The target is an RNA-binding S4 domain-containing protein from the DPANN group.

Target sequence: MKARVQKIISNAGYCSRRKAEELILQGLVKVDGKAIKLGDKAEPEKDDITINGLEIKIEKRIYILFNKPAGYITTLNDPLKRKTIFDVIDIKEHIFPVGRLDRDTSGLLILTNDGDFANKIMHPRYEIEKIYRVRIDHELKESDIKKLENGVIVDDKKTWPARISEIKPDIFDITIHEGRNRIVRKMMSALGYNVLSLERIAIEDIKINGLAPGHYRNLTSSEINKLLTKNNKFTE

Starting nanobody (both chains are numbered sequentially): EVQLVESGGGLVQAGGSLRLSCVASGITFDEYAMAWYRQPPGNERDWVATIIDRFISYADSVKGRFTVSRDNAKNTLYLQMNSLEPEDTATYYCWDFEYQIWGQGTLVTVSS

Predicted structure:
Amino acid sequence: MKARVQKIISNAGYCSRRKAEELILQGLVKVDGKAIKLGDKAEPEKDDITINGLEIKIEKRIYILFNKPAGYITTLNDPLKRKTIFDVIDIKEHIFPVGRLDRDTSGLLILTNDGDFANKIMHPRYEIEKIYRVRIDHELKESDIKKLENGVIVDDKKTWPARISEIKPDIFDITIHEGRNRIVRKMMSALGYNVLSLERIAIEDIKINGLAPGHYRNLTSSEINKLLTKNNKFTE
Amino acid sequence: EVQLVESGGGLVQAGGSLRLSCVASGITFDEYAMAWYRQPPGNERDWVATIIDRFISYADSVKGRFTVSRDNAKNTLYLQMNSLEPEDTATYYCWDFEYQIWGQGTLVTVSS
Repeated sequence: MKARVQKIISNAGYCSRRKAEELILQGLVKVDGKAIKLGDKAEPEKDDITINGLEIKIEKRIYILFNKPAGYITTLNDPLKRKTIFDVIDIKEHIFPVGRLDRDTSGLLILTNDGDFANKIMHPRYEIEKIYRVRIDHELKESDIKKLENGVIVDDKKTWPARISEIKPDIFDITIHEGRNRIVRKMMSALGYNVLSLERIAIEDIKINGLAPGHYRNLTSSEINKLLTKNNKFTE
Repeated sequence: EVQLVESGGGLVQAGGSLRLSCVASGITFDEYAMAWYRQPPGNERDWVATIIDRFISYADSVKGRFTVSRDNAKNTLYLQMNSLEPEDTATYYCWDFEYQIWGQGTLVTVSS
């Protein structure tokens, strides 16, 4: 997709957009060997962009959906040298997780090198919904379903109403948009249940179906657009 | 109880520099994700920068002028602001993604 060259340079990490504009005005920026004017556009993946003869290395944007196995830590550097998600993901571009899953929690985790995308997904005002499959140590009582749906006191604060679905004796799905640390586990503990396993099976309309533990795939353009469209209603 | 406290704000002339601090108390400092936001007078809270583990992302308006760092031993997130412009005038807030909390804010005023 074409973009203004000063934006391409800034997004590549070489300098600020303002500094990139200065370089363009000085005639130091070329696209396919030709000096450009301020406001000219290029396609970063197809066009050769140089600054003062030095080729700009444009990293392609990465948006992956990873099925995190339990037992892996969501961090780039663990002082205790425990297993991390990056021991499993073989991608040479520098990527980072969008949100976190506890070591013992499995399921869907988005990773990207697009900070603007990540920030929009993580911004507290957008209330991105997540669905977890919860296995508990005894049958979920009807009265406790209603408590989850009305809100439970966790850390002296009432949780947002959750949706409960796919109920079986010791397994159910819970839909929340809370981002608080270990919130599902704390909710169930407050009601007297031990969580035996916890798996994030969906992020908004993006579902785990067909993605094996420890494997990853690219997000589709439709999936990316749906996430960004949800957030777009708050940018105005 | 978990709290974030910003400090280091004040009045500075255009072109000047200022260093903001956000100290976390009541928690073990999380190495995952924190952010700086700012609220210009009469406007909405705007994103400034996010640190995710060791990765740092900046809004275009501050890129090249502002630098985020953190010291996990001191439970402190920093924002070094250089080449300040009047448009940087705002109350600056820090945000912790794990605990979903804001600090109280620190006012920065940049005079022309």

All structures and effects on binding here are computed, not measured.

## Step 1: Y32S, F55L, Y99L

Binder Tyr32, in CDR1, hydrogen-bonds to the backbone of target Pro97 and Gly99 and rests against Arg100 and Met122. In CDR2, Phe55 contacts target His94 and Phe96, while Tyr99 in CDR3 grazes target Arg180.

Of the starting design and this variant, the better predicted binder is by far the starting design, which remains the running best. The variant has no reliable pose. Losing three aromatic rings may remove too much packing surface.

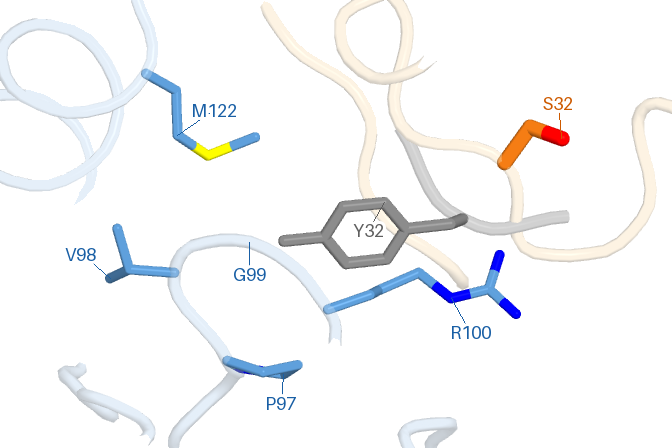
Y32S overlaid on the earlier pose near target Pro97, Gly99 and Arg100, with the old side chain gray, the new one orange and target residues blue. Dashes in these pictures mark polar contacts in a single prediction; the text goes by what most predictions agree on, which may be fewer bonds.

## Step 2: I52V, D53H, F97Y

In CDR2, Ile52 touches target Phe96 and Asp53 touches target Leu76. Phe97 in CDR3 lies against target Met122.

With these substitutions, predicted affinity falls sharply, and none is kept. The variant cannot be placed with confidence, so no contacts explain the loss.

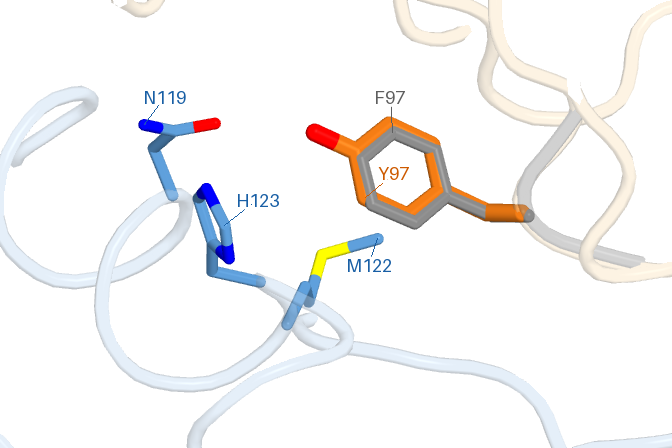
F97Y overlaid on the earlier pose, beside target Asn119, Met122 and His123.

## Step 3: I52L, Y99R, Q100E

Binder Ile52 contacts target Phe96. In CDR3, Tyr99 grazes target Arg180, and Gln100 lies along target Gly179 and Arg180.

The variant looks like a better binder in the prediction and becomes the running best. Leu52 meets target Pro97 and Met122, and Arg99 brushes target Lys157 and Arg180. Glu100 hydrogen-bonds to the backbone of target Gly179 and Arg180, despite the nearby negative charge of Glu178.

The pose shifts, adding a hydrogen bond from framework Tyr37 to target Asn119. Binder Tyr32 loses its hydrogen bonds, and binder Asp30 loses its salt bridge to target Arg100. A carboxylate is a good acceptor for backbone amides, so Glu100 may help offset those losses, though its effect is not isolated.

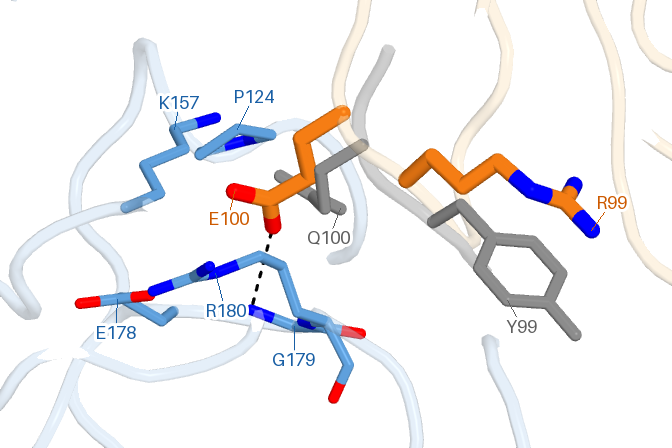
Q100E and Y99R with target Lys157, Glu178, Gly179 and Arg180.

## Step 4: Y32D, A59G, E100P

Binder Tyr32 now leans on target Arg100, and Ala59 in CDR2 makes no lasting contact. Binder Glu100 holds the backbone of target Gly179 and Arg180.

Between the running best and this variant, the prediction strongly favors the running best. No dependable pose emerges. Proline cannot reproduce glutamate's side-chain hydrogen bonds and may distort CDR3, but the other substitutions could also contribute.

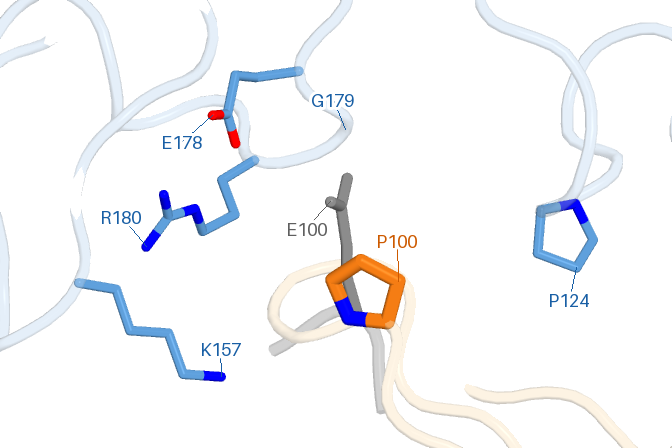
E100P with target Pro124, Gly179 and Arg180.

## Step 5: Y32Q, F97R

Binder Tyr32 contacts target Arg100, and binder Phe97 sits against target Met122 and His123.

These two substitutions send predicted affinity steeply down and are dropped. The binding mode is uncertain. Flexible polar chains probably replace the rings poorly, and arginine would be costly to bury against methionine.

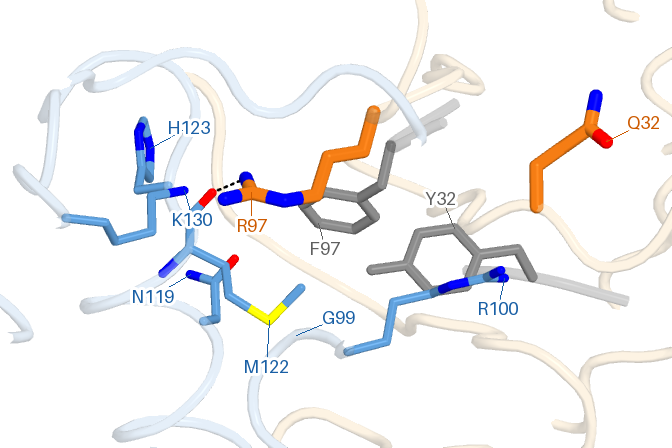
F97R and Y32Q with target Arg100, Met122 and His123.

## Step 6: F55L, W95E

Binder Phe55 occupies a hydrophobic patch of target Leu76, Phe86, Ile95, Phe96 and Pro97. Trp95 in CDR3 covers target His123 and Pro124.

As modelled, the variant looks like a much worse binder than the running best, and it finds no convincing pose. Leucine may underfill the patch, while glutamate puts a charge where a broad ring provides packing.

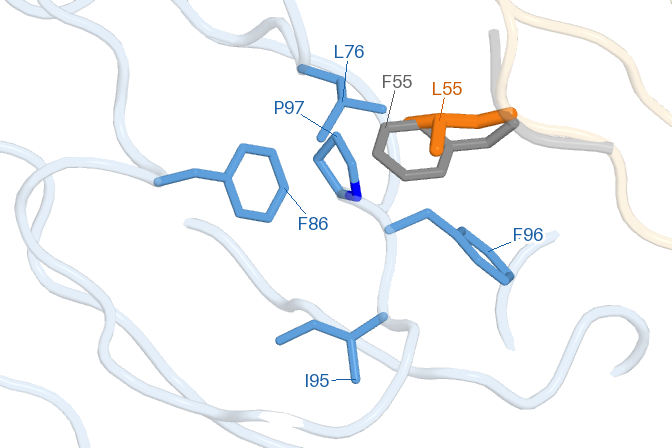
F55L overlaid on the earlier pose, among target Leu76, Phe86, Ile95, Phe96 and Pro97.

## Step 7: Y32F, L52M, D53E, F55L

Binder Tyr32 touches target Arg100, and binder Leu52 touches target Pro97 and Met122. Binder Asp53 hydrogen-bonds to the backbone of target Leu76, while binder Phe55 fills the hydrophobic patch.

Of the two designs, the running best is expected to bind far better. Without a trustworthy pose for the variant, the cause stays open. Each substitution is conservative, yet together they are poorly tolerated.

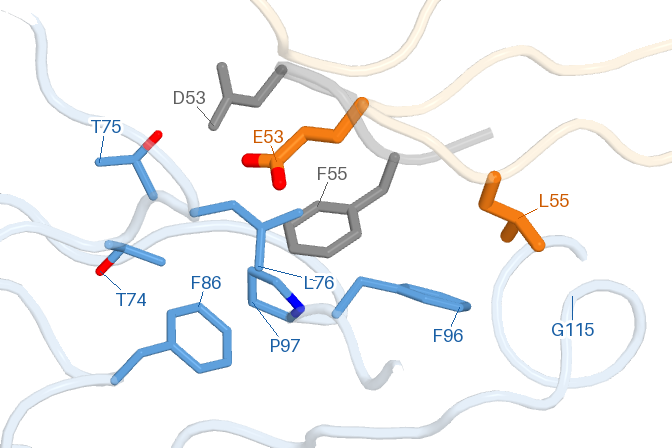
F55L and D53E with target Thr75, Leu76, Phe86 and Phe96.

## Step 8: Y32W, L52W

Binder Tyr32 rests on target Arg100, and binder Leu52 on target Pro97 and Met122.

With two tryptophans in place, predicted affinity rises, and the variant becomes the running best. Trp32 spans target Gly99 and Arg100, and Trp52 reaches target Thr74, Thr75 and Pro97. In CDR2, Arg54 gains contact with target Leu76, and Ser57 hydrogen-bonds to the backbone of target Gly115. The larger rings plausibly cover these loops more fully, although either could account for the gain.

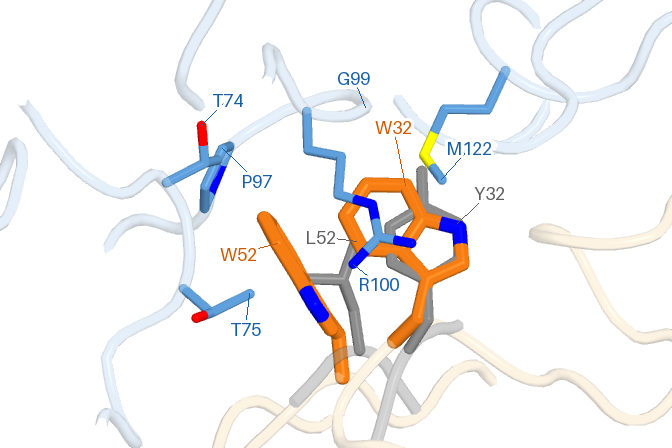
L52W and Y32W with target Thr74, Thr75, Pro97, Gly99 and Arg100.

## Step 9: E31S, D53S, F97E, E98D

Glu31 in CDR1 skims target Asn77, and binder Asp53 hydrogen-bonds to the backbone of target Leu76 and Asn77. In CDR3, Phe97 contacts target Met122 and His123. Binder Glu98 forms a salt bridge with target Arg100 and a backbone-to-backbone hydrogen bond with target Asn181.

The variant looks like a far weaker predicted binder than the running best and is set aside. Its placement is unresolved. A charge in place of binder Phe97 is one plausible cause among the four substitutions.

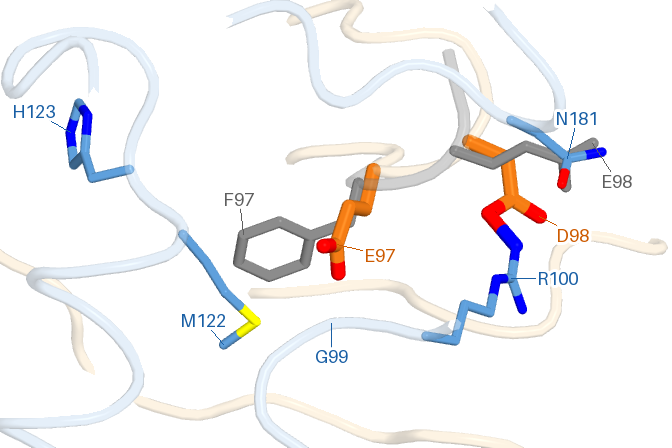
E98D and F97E with target Arg100, Met122, His123 and Asn181.

## Step 10: E98D, R99W

Binder Glu98 pairs with target Arg100 and Asn181, while binder Arg99 lightly touches target Lys157 and Arg180.

Of the running best and this variant, the running best is the better predicted binder by a wide margin. Asp98 keeps the salt bridge and backbone hydrogen bond but no longer packs against target Asn181. Trp99 only grazes target Asp155, Arg180 and Lys186. A bulky ring may gain little on this charged surface, though the contacts do not fully explain so large a drop.

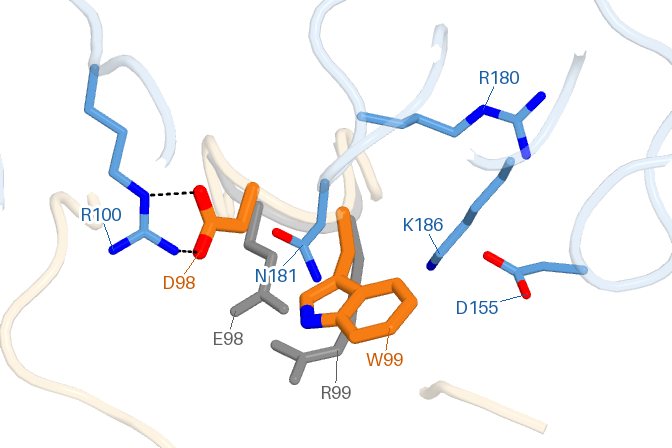
E98D and R99W with target Arg100, Asp155, Arg180, Asn181 and Lys186.

## Step 11: E31S, W52L, R54G, E98D

Binder Glu31 skims target Asn77. In CDR2, Trp52 covers target Thr74, Thr75 and Pro97, and Arg54 leans on target Leu76. Binder Glu98 engages target Arg100 and Asn181.

Through these four substitutions, computed affinity rises, and all are carried into the running best. Leu52 nestles against target Phe96, Pro97 and Met122, while Ser31 and Gly54 make no persistent contact. Asp98 preserves the salt bridge, backbone hydrogen bond and packing.

Leucine may suit this nonpolar spot, and glycine may let CDR2 settle more easily, but neither is tested alone. E98D is tolerated here, which points toward R99W, or the pairing, as the problem in step 10.

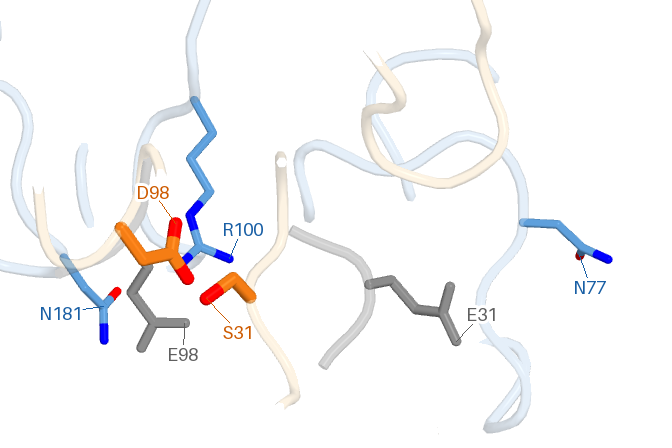
E98D and E31S with target Asn77, Arg100 and Asn181.

## Step 12: F55S, E100R

Binder Phe55 sits among target Leu76, Phe86, Ile95 and Phe96. Binder Glu100 hydrogen-bonds to the backbone of target Gly179 and Arg180, close to Glu178.

In the prediction, the variant looks much worse than the running best and is not kept. The pose moves, and Ser55 trades hydrophobic packing for a hydrogen bond to the backbone of target Leu76. The binder's new Arg100 forms a salt bridge with target Glu127 and bonds to the target backbone at Pro124 instead of Gly179 and Arg180. These new polar contacts apparently fail to repay what is lost.

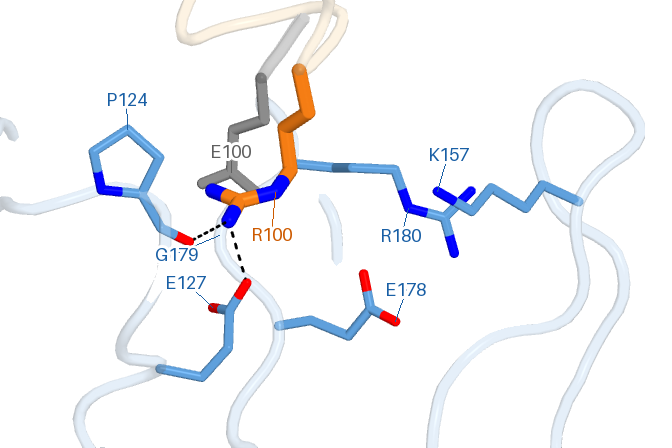
E100R with target Pro124, Glu127, Glu178, Gly179 and Arg180.

## Step 13: L52S, S57G, R99Q

Binder Leu52 contacts target Phe96, Pro97 and Met122, and binder Ser57 also touches that phenylalanine. Binder Arg99 shares a backbone hydrogen bond with target Lys157.

Of the two, the running best is again predicted to bind far better. In a shifted pose, Ser52 and Gly57 have no stable target partners, and Gln99 merely brushes target Arg180. Uncovering the nonpolar surface around target Phe96 is a likely contributor.

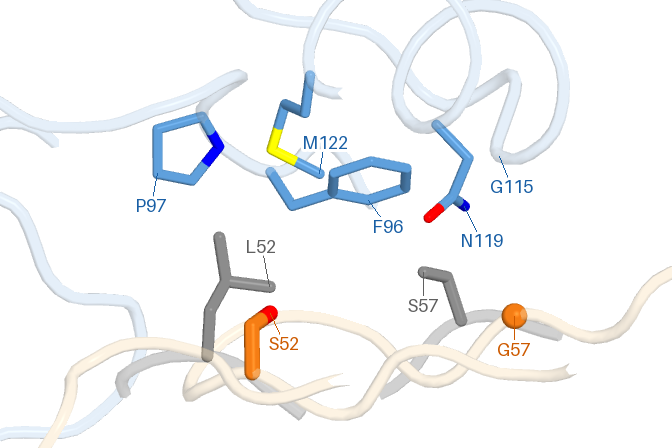
L52S and S57G with target Phe96, Pro97 and Met122.

## Step 14: L52M, D53L

Binder Leu52 lies against target Phe96, Pro97 and Met122. Binder Asp53 hydrogen-bonds to target Thr75 and the backbone of Leu76.

With this pair, predicted affinity falls, and the running best stands. Met52 retains only target Phe96, and Leu53 scarcely reaches target Thr75 and Leu76. Leucine's side chain cannot accept hydrogen bonds, so lost polar contacts and thinner packing may both matter.

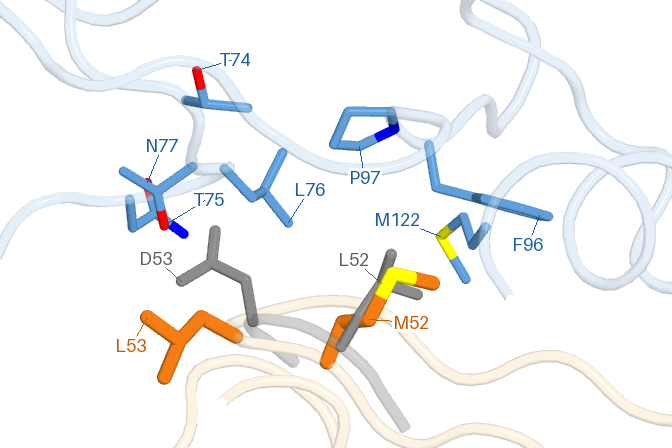
D53L and L52M with target Thr75, Leu76, Phe96, Pro97 and Met122.

## Step 15: F55D, D98L

Binder Phe55 fills the hydrophobic patch, and binder Asp98 pairs with target Arg100 and Asn181.

The variant looks like a far poorer binder in the calculation and is discarded. It has no reliable pose, but both substitutions seem mismatched: one brings a charge to a nonpolar patch, and the other removes an arginine's acidic partner.

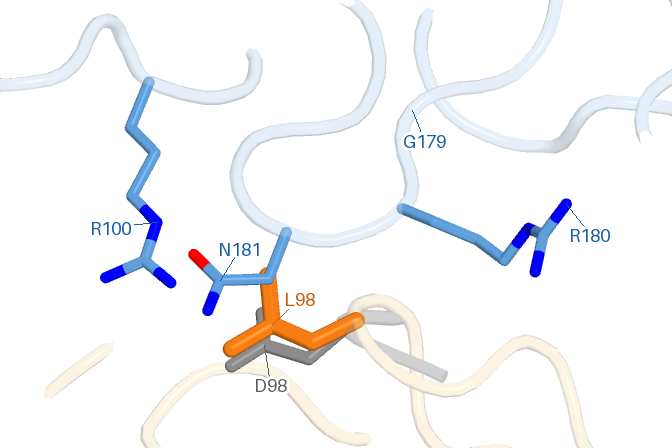
D98L overlaid on the earlier pose, near target Arg100 and Asn181.

## The resulting design

The overall best is the step 11 design, predicted to bind far better than the start, with a confidently modelled interface. It carries E31S, Y32W, I52L, R54G, E98D, Y99R and Q100E.

Final sequence: EVQLVESGGGLVQAGGSLRLSCVASGITFDSWAMAWYRQPPGNERDWVATILDGFISYADSVKGRFTVSRDNAKNTLYLQMNSLEPEDTATYYCWDFDREIWGQGTLVTVSS

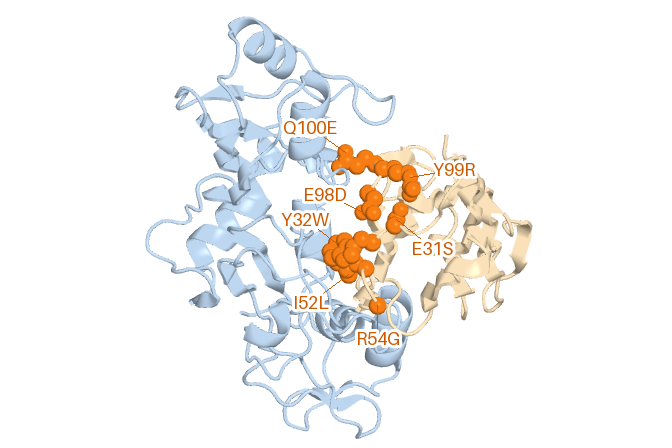
The whole final complex, with the target pale blue, the binder pale orange and side chains that differ from the start as orange spheres.

Every step combines substitutions, so preferences at single positions are inferences. The predictions favor a hydrophobic center, with binder Trp32 over target Pro97, Gly99 and Arg100, and binder Phe55 in the patch around target Phe86 and Phe96. Binder position 52 suits leucine, with tryptophan also accommodated. The binder's aromatic Trp95 and Phe97 cover target Met122 to Pro124, while framework Tyr37 and Trp47 meet the helix around target Asn119.

Around that center, the predictions favor acidic side chains with specific partners: binder Asp53 for target Thr75 and Leu76, aspartate or glutamate at binder 98 for target Arg100, and binder Glu100 for the backbone of target Gly179 and Arg180. Arginine is the best-supported choice at binder 99, and binder positions 31 and 54 can be small. The predictions argue against making the central residues small or charged, and against replacing those acids with nonpolar or basic side chains.